# A nanobody against a DUF2155 domain-containing protein

The target was a DUF2155 domain-containing protein from Rhodobacterales. Its site combined aromatic, aliphatic and charged side chains on β-strands with neighboring loops and a helical leucine.

Target sequence: MIKFLSALVLTTVFALPSFAQQKASSGTGAELRVLDKVSGQSSNYDLMSGSSMQLGQLTISLRSCRFPEGAPANDAFAYIDVTETQTAQPIFGGWMIASSPALNAMEHSRYDVWVLRCKTS

Starting nanobody: QVQLQESGGGLVQPGGSLRLSCAASGFTFKYYFMYWVRQAPEKGLEWVSTIEFENDGKYYKDSVKGRFTVSRDNAKNTLYLQMNSLKPEDAAQYYCARAKFSSSGLAYRGQGTQVTVSS

All structures and binding changes were computed by a model, not measured. Numbering is sequential along each chain and follows no antibody scheme. Mutations always belong to the binder.

## p.Tyr59Val/p.Gly105Phe

This mutant was dropped, being predicted to bind worse than the starting design. In CDR2, Tyr59 had hydrogen-bonded to target Arg66 and rested against Phe77 and Trp95, while Gly105 in CDR3 had grazed target residues Ser99 to Ala102. The mutant could not be placed reliably, and neither mutation could be blamed alone.

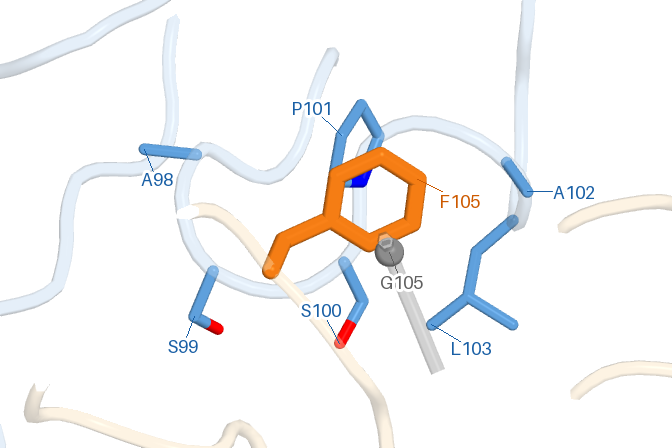
The p.Gly105Phe mutation overlaid on the earlier pose, with the old residue gray, the new one orange and target Ala98 to Leu103 blue. Only one of the repeated predictions is pictured each time, with dashes for its possible hydrogen bonds; the text follows the consensus of the predictions, so the two can differ.

## p.Tyr59Pro

The outcome of p.Tyr59Pro was a less stable predicted complex, with no dependable binding geometry. Proline lacked both the aromatic ring that had met target Phe77 and Trp95 and the hydroxyl that could reach Arg66, and it may also have strained the backbone.

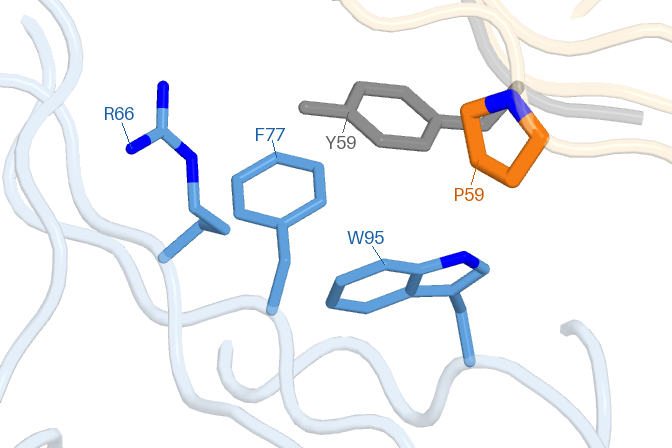
The p.Tyr59Pro mutation beside target Arg66, Phe77 and Trp95.

## p.Tyr59Phe

With p.Tyr59Phe, the binder was expected to bind less tightly, and its placement became uncertain. Only the hydroxyl had been removed, suggesting that the hydrogen bond to target Arg66 mattered in the starting design.

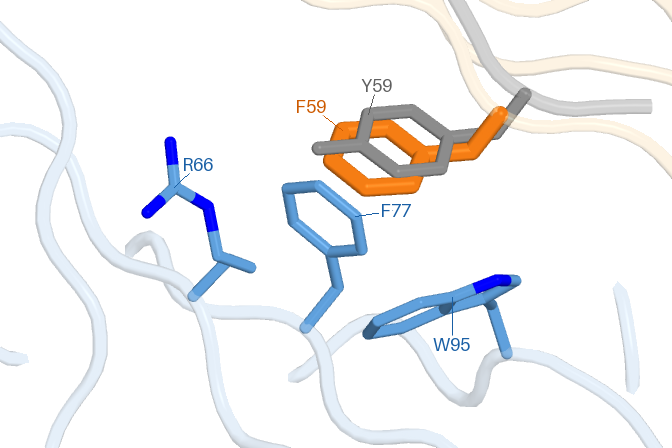
The p.Tyr59Phe mutation beside target Arg66, Phe77 and Trp95.

## p.Phe101Lys

Predicted binding improved after p.Phe101Lys, and this mutant became the running best. In CDR3, Phe101 had leaned on target Asn74, which the lysine only brushed. Reduced contact did not explain the gain, although a flexible, charged side chain may have suited this polar edge better than a hydrophobic ring.

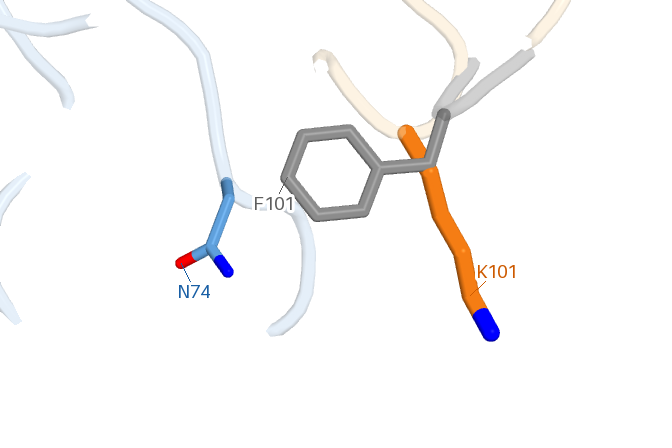
The p.Phe101Lys mutation near target Asn74.

## p.Ala99Met

The effect of p.Ala99Met on modelled binding was severely detrimental. Ala99 in CDR3 had sat against target Asp75, and the mutant yielded no trustworthy arrangement. A space suited to a methyl group probably could not take methionine without disturbing its neighbors.

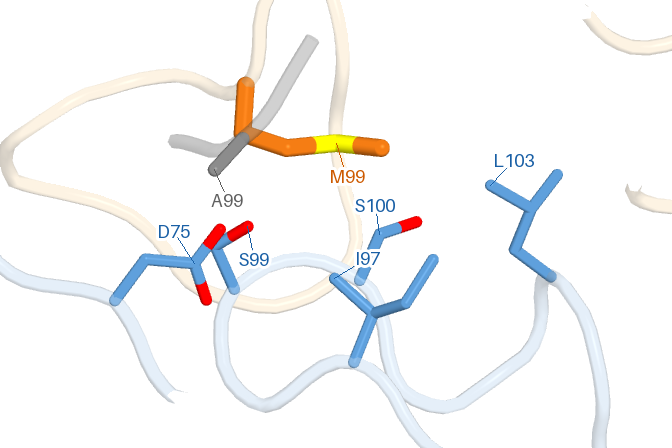
The p.Ala99Met mutation among target Asp75, Ile97, Ser99 and Leu103.

## p.Tyr35Leu

It seemed that p.Tyr35Leu left predicted affinity far lower. Tyr35 in CDR1 had hydrogen-bonded to target Asp75 while lying against Ile97. Leucine retained hydrophobic character but offered the carboxylate no donor, a plausible reason why no convincing complex emerged.

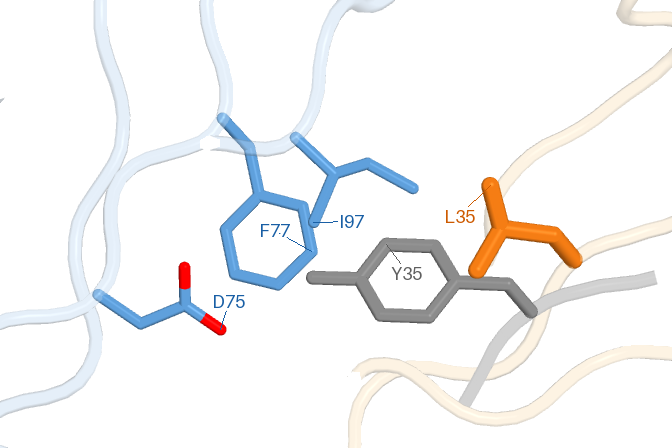
The p.Tyr35Leu mutation with target Asp75, Phe77 and Ile97.

## p.Glu52Ser/p.Ser102Asn

This mutant was discarded as a far worse predicted binder. Glu52 in CDR2 had formed a salt bridge with target Arg66 and touched Ala24 and Phe77, whereas binder Ser102 had only skimmed target Ser99. Losing the charge pair was the likelier cause, but the mutations were not separated and the new geometry was unreliable.

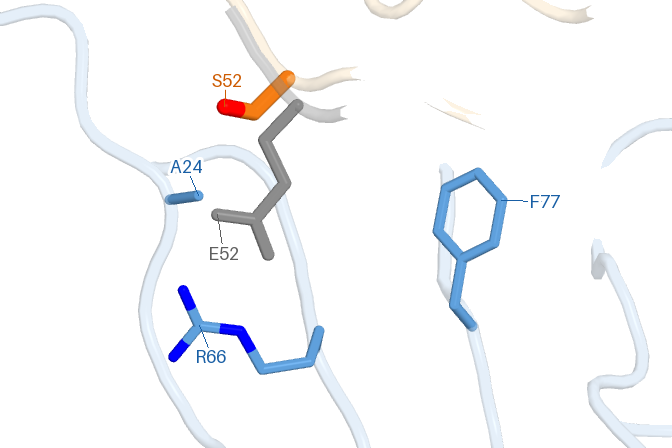
The p.Glu52Ser mutation with target Ala24, Arg66 and Phe77.

## p.Phe53Trp

The p.Phe53Trp mutation greatly destabilized the modelled complex. Phe53 in CDR2 had lain against target Gln22, Lys23, Pro68 and Ala71. The larger indole may have crowded that surface, though no reliable structure was obtained to show it.

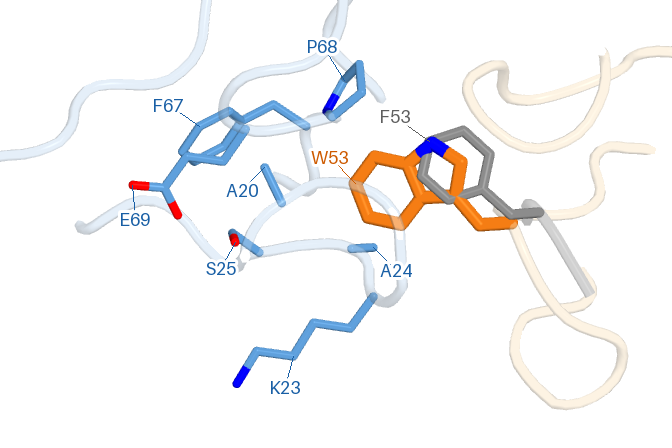
The p.Phe53Trp mutation near target Lys23, Ala24, Phe67 and Pro68.

## p.Phe53Val

With p.Phe53Val, the binder was expected to bind more tightly, making it the running best. Valine kept contact with target Gln22 and Lys23 but released Pro68 and Ala71. Elsewhere, binder Tyr32 moved from target Ala73 to Ala71, binder Phe33 gained target Arg66, and binder Trp47 gained target Phe77. Binder Tyr31 and Val37 lost target Pro72 and Leu103, respectively. The smaller side chain may have let the surrounding aromatics settle more favorably.

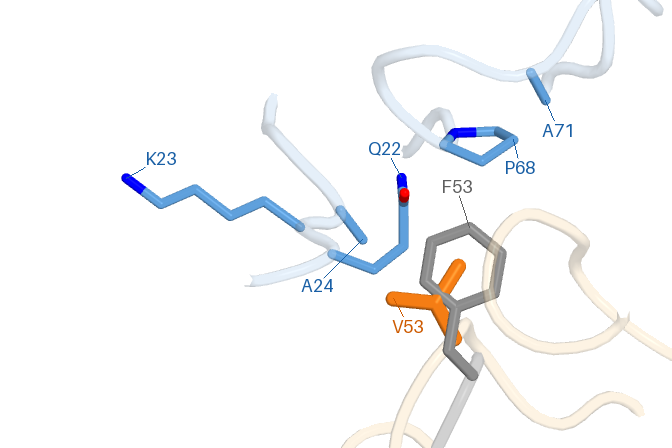
The p.Phe53Val mutation near target Gln22, Lys23, Pro68 and Ala71.

## p.Tyr35Leu in the Val53 background

Predicted binding deteriorated sharply after p.Tyr35Leu, again leaving the binder without a credible placement. Its Tyr35 had kept the hydrogen bond to target Asp75 and the contact with Ile97 through the rearrangement, and apparently remained just as necessary.

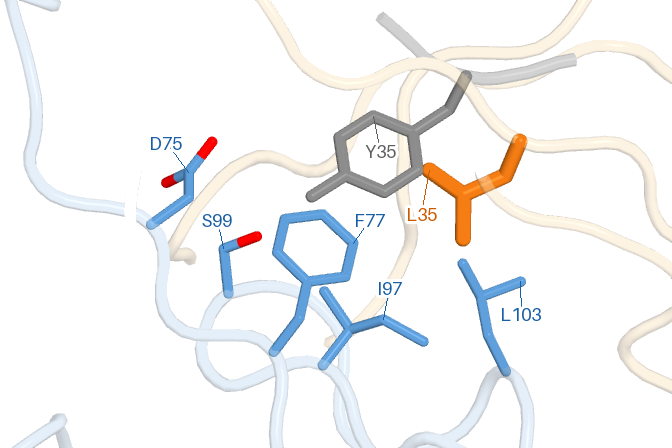
The p.Tyr35Leu mutation among target Asp75, Phe77, Ile97 and Leu103.

## p.Phe33Ser/p.Ser104Val

The computed effect of p.Phe33Ser/p.Ser104Val on binding was strongly unfavorable. Phe33 in CDR1 had nestled among target Ala24, Arg66, Phe67, Pro68 and Phe77, while binder Ser104 had scarcely reached target Ser99. Removing the ring probably emptied a central part of the interface, although the mutant's geometry was uncertain and the valine could have contributed.

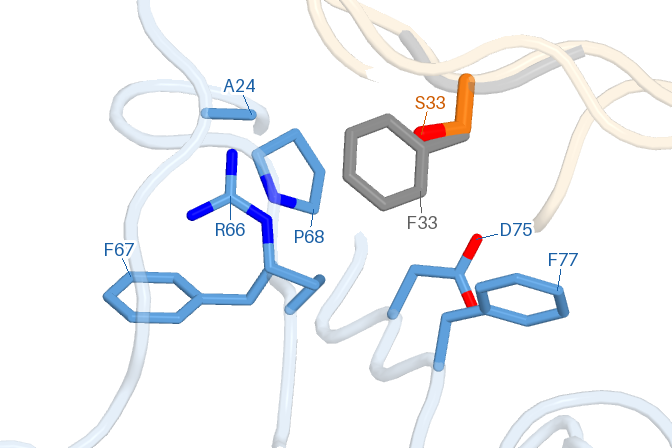
The p.Phe33Ser mutation overlaid on the earlier pose, with target Ala24, Arg66, Phe67, Pro68 and Phe77.

## p.Lys30Ser/p.Lys100Gly

This mutant was predicted to bind better and was kept as the running best. Binder position 30 grazed target Gln22 both before and after. Binder Lys100 had had no consistent partner, and its replacement only brushed target Asn74. Such faint contacts neither explained the gain nor showed which mutation produced it.

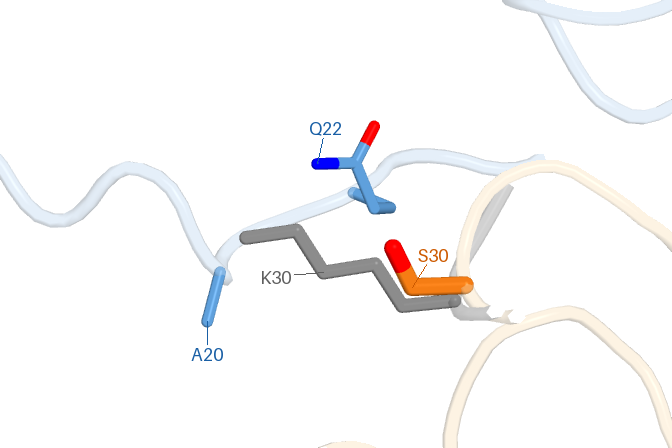
The p.Lys30Ser mutation near target Ala20 and Gln22.

## p.Val53Pro

The outcome of p.Val53Pro was a more stable predicted complex, and the mutation was carried forward. Valine had pressed against target Gln22 and Lys23, whereas proline lightly touched Lys23 and Ala24. Taken with tryptophan, phenylalanine and valine, this suggested that low bulk mattered more here than direct contact. Proline may also have steadied CDR2.

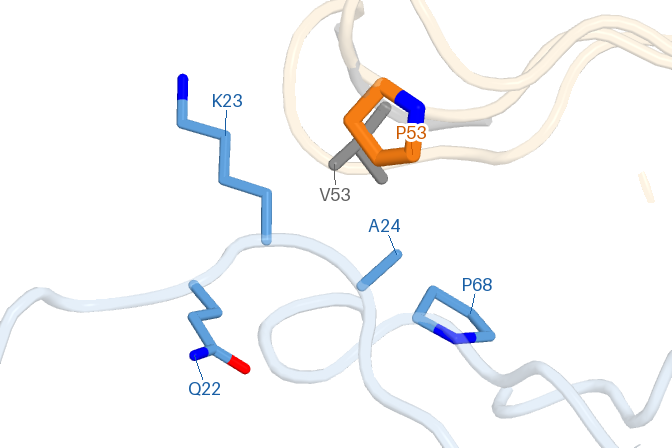
The p.Val53Pro mutation near target Gln22, Lys23, Ala24 and Pro68.

## p.Tyr59Arg/p.Gly100Thr

With p.Tyr59Arg/p.Gly100Thr, the binder was expected to bind less tightly than the running best. By then, its Tyr59 lay against target Phe77 and Trp95 without the hydrogen bond to Arg66. Arginine preserved that packing but brought a positive charge close to target Arg66. Binder Thr100 exchanged glycine's faint contact with target Ala73 for a backbone hydrogen bond to Asn74, while binder Tyr31 and Leu106 lost target Ala71 and Leu103, respectively. Charge repulsion was a plausible cause, though it was not isolated.

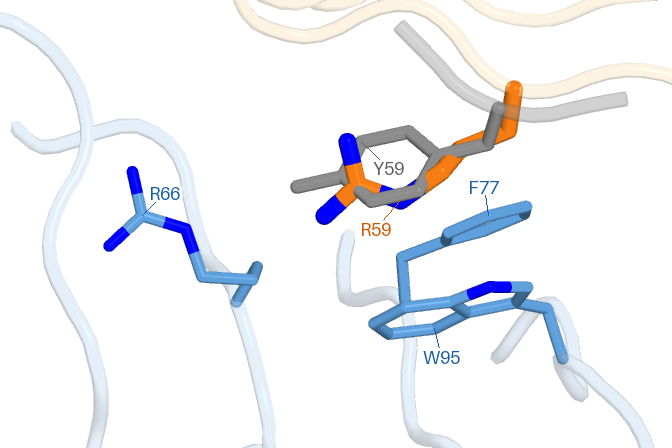
The p.Tyr59Arg mutation beside target Arg66, Phe77 and Trp95.

## p.Ala99Met in the Pro53 background

Modelled binding deteriorated after p.Ala99Met. Methionine reached target Ile97 as well as Asp75, and binder Gly100 gained a backbone hydrogen bond to target Ser99. However, binder Tyr35 lost its hydrogen bond to target Asp75, and binder Leu106 parted from target Ser100 and Leu103. The added bulk appeared to displace better interactions than it created.

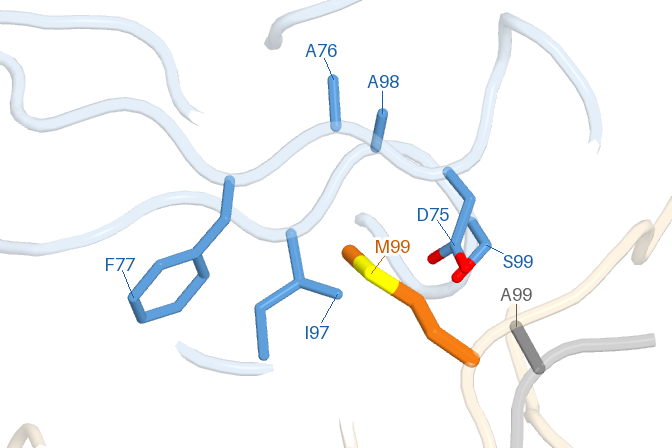
The p.Ala99Met mutation among target Asp75, Phe77, Ile97 and Ser99.

## p.Tyr59Pro in the Pro53 background

The effect of p.Tyr59Pro on predicted binding was markedly detrimental. Proline still touched target Phe77 and Trp95, while binder Tyr31 left target Ala71 and, along with binder Glu54, met target Lys23. These shifts hardly accounted for so large a loss, which may have reflected reduced aromatic surface or backbone strain.

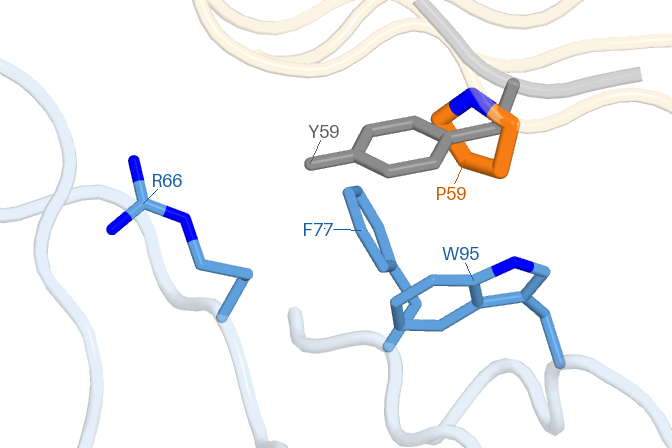
The p.Tyr59Pro mutation with target Arg66, Phe77 and Trp95.

## The resulting design and the target's preferences

The best design carried p.Lys30Ser/p.Phe53Pro/p.Lys100Gly/p.Phe101Lys. It was predicted to bind far better than the starting nanobody, through a confidently modelled interface.

Final sequence: QVQLQESGGGLVQPGGSLRLSCAASGFTFSYYFMYWVRQAPEKGLEWVSTIEPENDGKYYKDSVKGRFTVSRDNAKNTLYLQMNSLKPEDAAQYYCARAGKSSSGLAYRGQGTQVTVSS

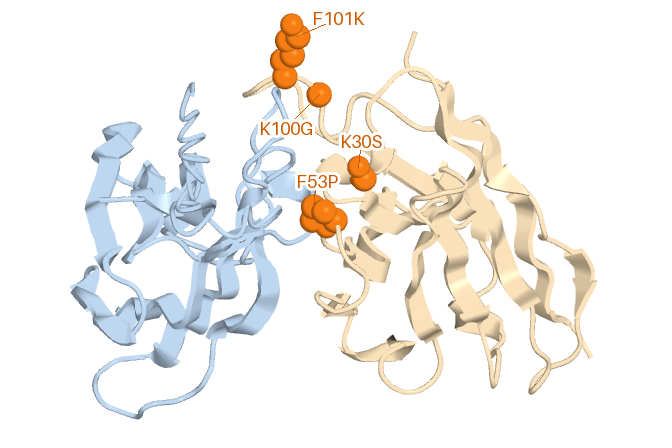
The final complex, with the target pale blue, the binder pale orange and side chains differing from the start as orange spheres.

The predictions favored an aromatic core supported by polar anchors. Binder Phe33 covered the patch around target Phe67 and Pro68, binder Tyr35 hydrogen-bonded to target Asp75, and binder Glu52 paired with target Arg66, although positions 33 and 52 were changed only in double mutants. Binder Tyr59, against target Phe77 and Trp95, was preferred to every replacement tried.

Around this core, binder Tyr31 and Tyr32 lined the target loop at Ala71, binder Leu45, Trp47 and Leu106 gathered around target Leu103, and binder Gly105 shared a backbone hydrogen bond with target Ser99.

Elsewhere on the binder, the predictions favored alanine at 99, a compact proline or valine at 53, lysine over phenylalanine at 101, and Ser30 together with Gly100. They disfavored extra bulk at 53 or 99, removal of the polar anchors and, probably, a positive charge beside target Arg66.